Interviewer: The starting design is a nanobody against large ribosomal subunit protein bL21 from Hydrogenobaculum sp.

The target: MYAVIETGSKQYLVKEGDVLKVEKLPFGENEEIELPALNIVKDGTVKFGGKVKAKVLSTAKDKKVLIFKHLPKKHSKKLRGHRQFYTKISILSIGE

The starting nanobody: QVQLQESGGGLVQPGGSLRLSCAASGSIFSIIKNGWYRQAPGKQRELVAAITNNGSTKYADSVKGRFTISRDNAKNTVYLQMNSLKPEDTAVYYCTAESLSTLDTYWGQGTQVTVSS

Predicted complex (target, then binder):
Amino acid sequence: MYAVIETGSKQYLVKEGDVLKVEKLPFGENEEIELPALNIVKDGTVKFGGKVKAKVLSTAKDKKVLIFKHLPKKHSKKLRGHRQFYTKISILSIGE
Amino acid sequence: QVQLQESGGGLVQPGGSLRLSCAASGSIFSIIKNGWYRQAPGKQRELVAAITNNGSTKYADSVKGRFTISRDNAKNTVYLQMNSLKPEDTAVYYCTAESLSTLDTYWGQGTQVTVSS
């Protein structure tokens, strides 16, 4: 059984036992959380809704990423790496 | 677009109790965490209590044992039960909701709580 969750305006296809990185969530390390799903896929059938139980494993900075576009009229900005925080979660279960 | 409305604030004597309510409306499906913050005059806003959609709670040390956060999913309402109130609990109390989908935090307008003789 799979679920689709949306967080940080991105969608993730998940199943029980998956570990994934998402944008920083407002939860503490080792906290068990319940995430609403957009839909679930069971036995080849798509159903809207559902819930995903997950465990927060960690929150950390990601590798440096160049996300600043060149702005020809902006001279006070230097080219710099912008690190994004991520939360690593483990999928515990998926339910209707 | 989540709208939050606090109620239940007012004037109370030290040792008294109040229950704050926070009704949520709009796009509430993706809310994963609710909270209560407070801000006293001249002080920074501080977290008082938080509750996840799984029922896990967190409290500021200054309110542990006196305040209880809870949620009624059928009414889309979050409560803060405040017991054994002290003058230092005087503040404007704000409720919050955090969306999983966008990771935005929504704030209510606030309700005044005044603890005085």

How does it sit?

Designer: All structures and binding effects here are computed predictions, not experimental findings. Numbering is sequential along each chain. The binder's CDR1 lies over the target's P26, F27 and P36, while CDR2 meets F27, I33 and E34. CDR3 hydrogen-bonds along target residues E6 to S9 and also touches E23, P26, L35 and P36.

Interviewer: What does S101R, in CDR3, do to binding?

Designer: Predicted binding decreases. The serine hydrogen-bonds to the target's E6, and its backbone pairs with G8 and S9. Arginine could complement a glutamate, but the variant has no reliable pose, suggesting too little room.

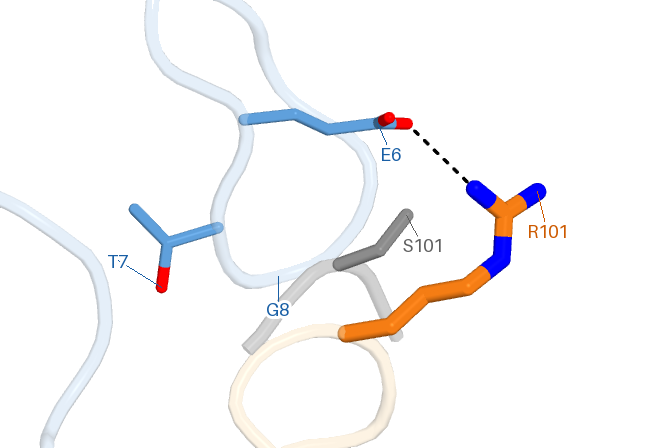
S101R near target E6, T7 and G8, with the old side chain gray, the new one orange and target residues blue. The close-ups each come from a single predicted structure, whose polar contacts are dashed; the description keeps to bonds found in a majority of the models.

Interviewer: Does K33P, in CDR1, strengthen or weaken the complex?

Designer: It weakens it, in the prediction. The lysine rests on the target's P26 and hydrogen-bonds to its backbone. Proline cannot donate that bond and constrains the loop, and either could explain why the placement becomes uncertain.

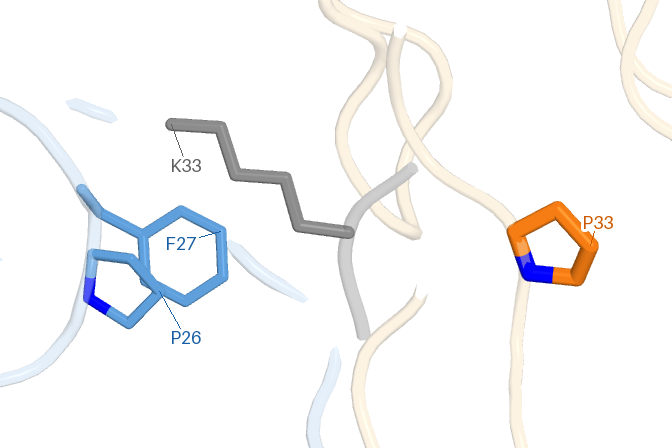
K33P, overlaid on the incumbent's pose, near target P26 and F27.

Interviewer: Does neighboring I32T make the binder less effective?

Designer: Yes, it is predicted to. The isoleucine nestles among the target's P26, F27 and P36. Smaller, polar threonine probably suits that hydrophobic patch poorly, and no clear pose emerges.

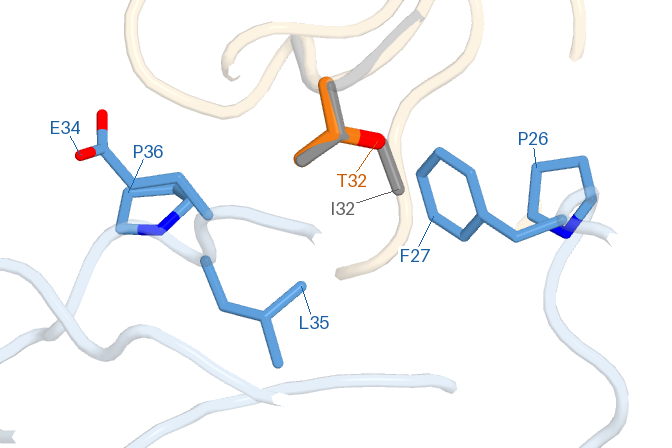
I32T, overlaid on the incumbent's pose, near target P26, F27 and E34 to P36.

Interviewer: Would L100I, S101V and L103I together raise or lower binding?

Designer: Lower it, the model suggests. In CDR3, L100 contacts the target's T7, L35 and P36, S101 bonds to E6, and L103 lies against G8 and E23. Branching close to the backbone may distort this loop, which no longer settles convincingly, but no single substitution can be blamed.

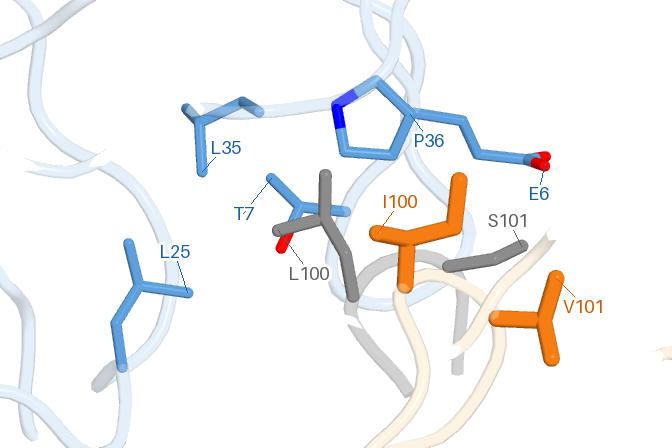
L100I and S101V, overlaid on the incumbent's pose, near target E6, T7, L25, L35 and P36.

Interviewer: Does S30K, in CDR1, help or hurt?

Designer: It is predicted to hurt. The serine only grazes the target's P36, so its contacts do little to explain why lysine leaves the pose in doubt.

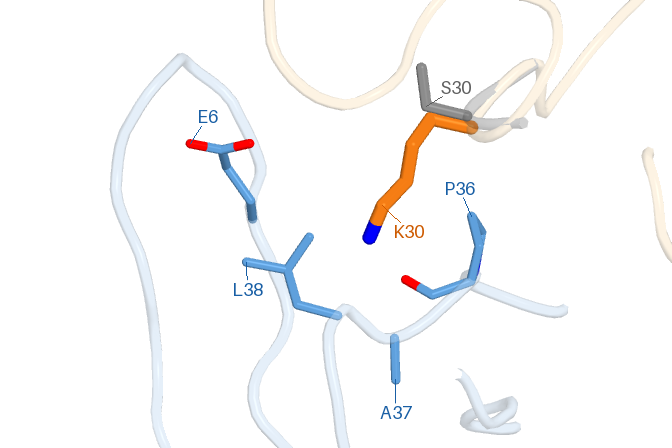
S30K, overlaid on the incumbent's pose, near target E6 and P36 to L38.

Interviewer: What is the impact of F29S, next door?

Designer: Computed binding decreases, with no dependable pose. The phenylalanine leans on the target's P36. Aromatic rings pair well with proline, and serine presumably cannot replace that surface.

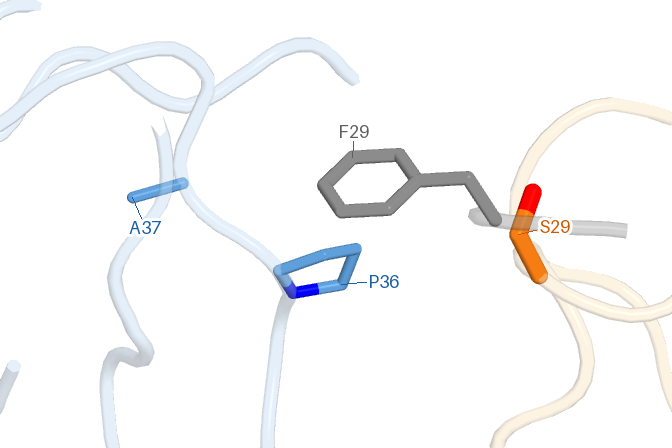
F29S near target P36 and A37.

Interviewer: Is the complex stronger or weaker with N54D, in CDR2?

Designer: Weaker, as modelled. The asparagine lies against the target's I33 and E34. Aspartate brings negative charge to a glutamate-rich strand, so repulsion may be what unsettles the pose.

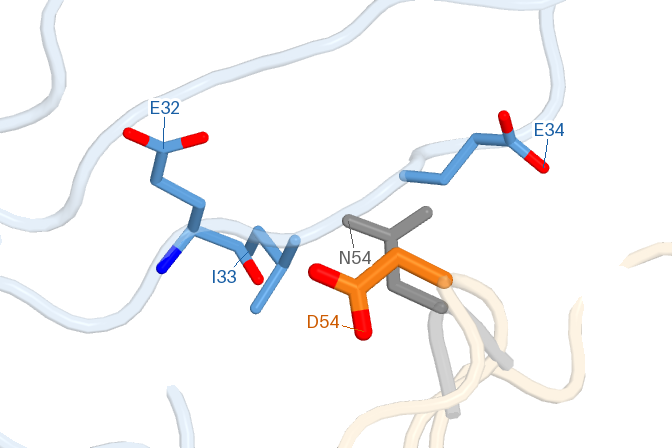
N54D near target E32, I33 and E34.

Interviewer: Is the binder less effective with S101A?

Designer: No, it is predicted to be about equally effective. Alanine loses the hydrogen bond to the target's E6 but still touches it and keeps the backbone pairing with G8 and S9. The hydroxyl seems dispensable. The starting design remains the incumbent.

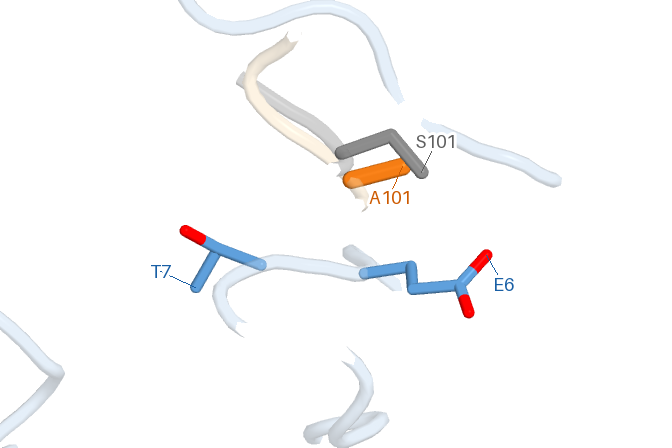
S101A near target E6 and T7.

Interviewer: Would S30L, N53D and T102N together raise or lower binding?

Designer: Lower it, by prediction, leaving no firm placement. S30 and CDR3's T102 only brush the target, whereas N53, in CDR2, hydrogen-bonds to the backbone of the target's E34. Aspartate there lacks a side-chain donor and adds like charge, a plausible cause, though not isolated.

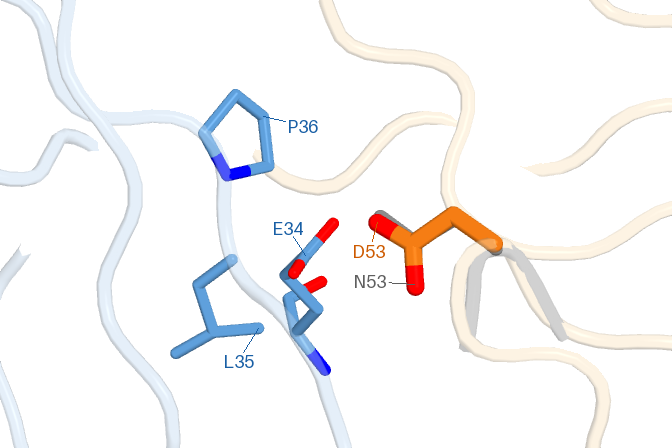
N53D, overlaid on the incumbent's pose, near target E34, L35 and P36.

Interviewer: Does S56R, in CDR2, help or hurt?

Designer: It helps predicted binding. Serine scarcely reaches the target's E31, while arginine lies against it. Length and positive charge probably both suit this acidic edge. This variant becomes the incumbent.

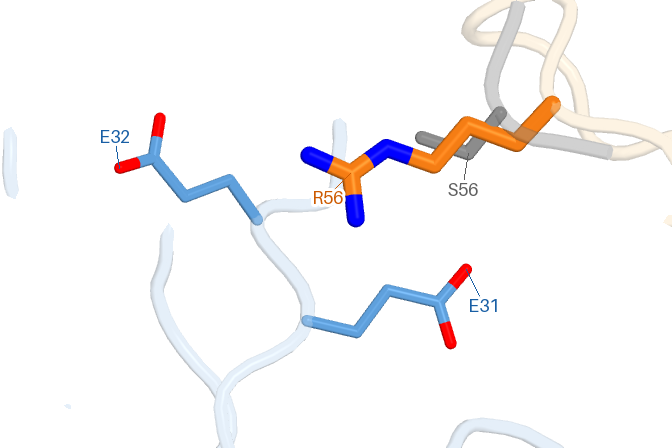
S56R near target E31 and E32.

Interviewer: How do S30W, N54Y and L103Q together affect binding?

Designer: Predicted binding decreases, and the pose is unresolved. In the incumbent, N54 hydrogen-bonds to the target backbone at E32 and E34, L103 meets G8 and E23, and S30 skims P36. The new aromatics may crowd the interface, but the effects cannot be separated.

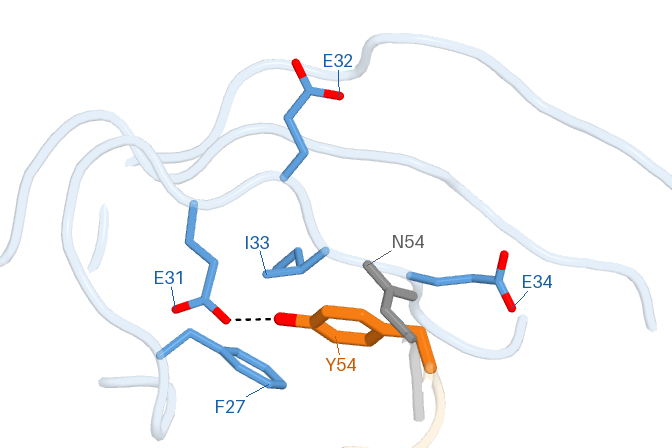
N54Y near target F27 and E31 to E34.

Interviewer: Do T52H, T102V and L103V strengthen or weaken the complex?

Designer: They weaken it greatly in the model, with no credible pose. T52, in CDR2, sits against the target's F27, where histidine may be too bulky. Valine also shortens L103 beside G8 and E23, and removes T102's hydroxyl near G8 and S9. Any of these could contribute.

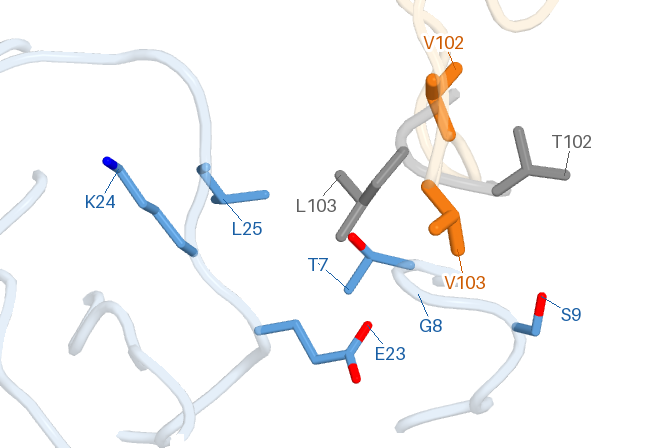
L103V and T102V, overlaid on the incumbent's pose, near target T7 to S9 and E23 to L25.

Interviewer: Does L103T alone make the binder less effective?

Designer: Yes, far less effective, by prediction. Threonine offers less nonpolar surface than leucine to the target's G8 and E23. In this sequence it apparently fails to compensate, and the binder has no assured placement.

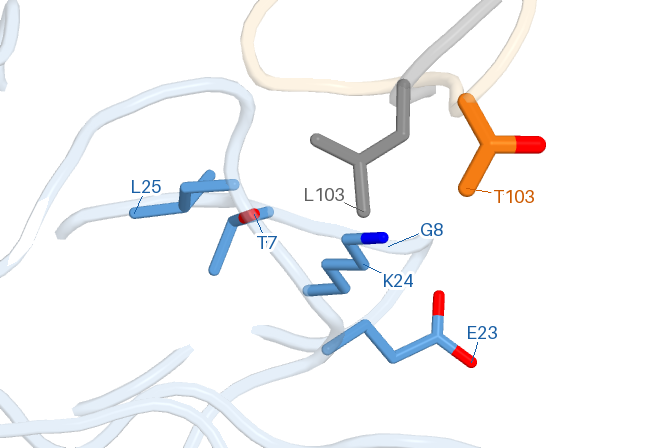
L103T near target T7, G8 and E23 to L25.

Interviewer: Would S101N raise or lower binding?

Designer: Lower it, the prediction says, again without a trustworthy pose. Asparagine can hydrogen-bond, but it is larger than the serine beside the target's E6. With alanine tolerated and arginine disfavored, size looks like the constraint.

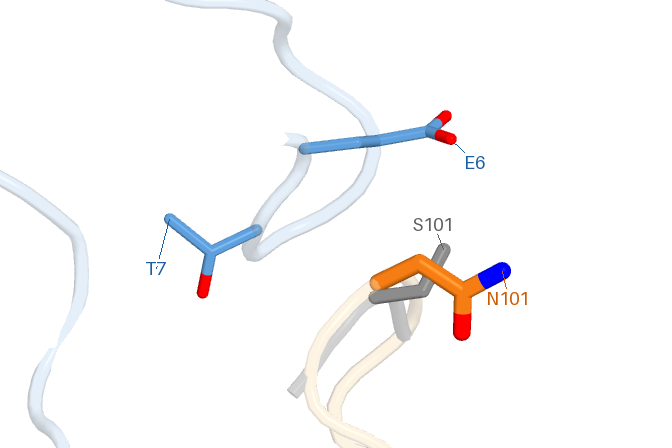
S101N near target E6 and T7.

Interviewer: Does E98D, in CDR3, help or hurt?

Designer: It is predicted to help. Both side chains touch the target's P26, so that contact does not explain the gain from shortening one. The incumbent now carries S56R and E98D.

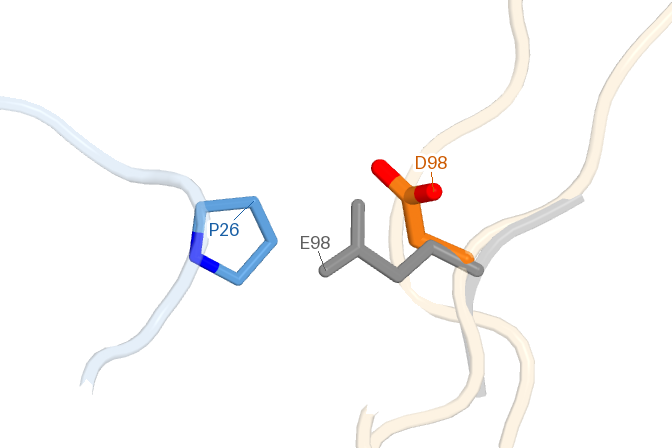
E98D near target P26.

Interviewer: What is the impact of N54T, L103T and D104R together?

Designer: Predicted binding increases, and all are kept. T54 trades the asparagine's hydrogen bond to the target's E32 backbone for contact with E34. T103 gives up G8 but hydrogen-bonds to E23. Elsewhere, R56 regains contact with E31, which had lapsed, and N53 no longer rests against E34. Position 104 has no consistent contact before or after, though arginine may suit the acidic surface at a distance. No substitution earns the credit alone. L103T's effect seems to depend on its companions, which now include E98D.

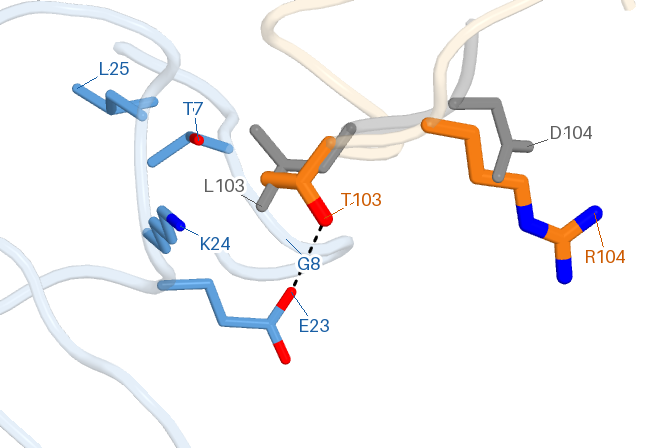
L103T and D104R near target T7, G8 and E23 to L25.

Interviewer: Which design is best overall?

Designer: That one, carrying N54T, S56R, E98D, L103T and D104R. Its predicted binding is far better than the starting design's, with moderate confidence in the interface.

Its sequence: QVQLQESGGGLVQPGGSLRLSCAASGSIFSIIKNGWYRQAPGKQRELVAAITNTGRTKYADSVKGRFTISRDNAKNTVYLQMNSLKPEDTAVYYCTADSLSTTRTYWGQGTQVTVSS

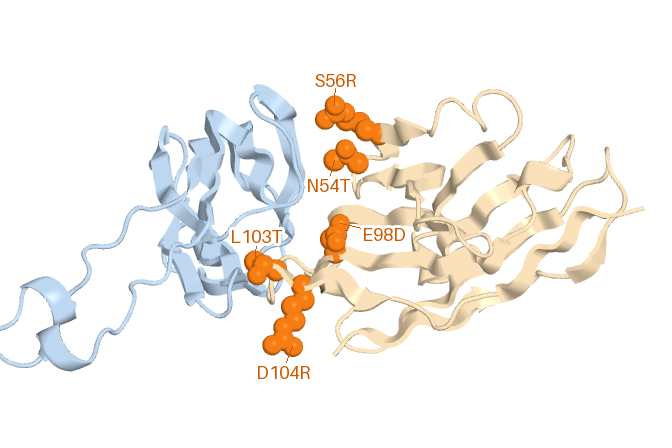
The final complex, with the target pale blue, the binder pale orange and side chains that differ from the start as orange spheres.

Interviewer: What does this target want from a binder?

Designer: The predictions favor nonpolar cover for its hydrophobic patches, with the binder's I32 on P26 and F27, and L100 on T7, L35 and P36. T52 also meets F27, and aspartate is preferred to glutamate at 98, beside P26. They favor hydrogen bonds to the target's backbone, from K33 to P26, N53 to E34, L100 to T7, and a small residue at 101, serine or alanine, to G8 and S9.

The target's glutamates suit positive or hydrogen-bonding partners that fit. R56 forms a salt bridge with E31, and T103 bonds to E23, though that threonine is favored only alongside the other substitutions.

The predictions argue against bulk at 101, aspartate at 54, proline at 33, lysine at 30, and small polar replacements for I32 or F29, even though F29 is not among the final contacts.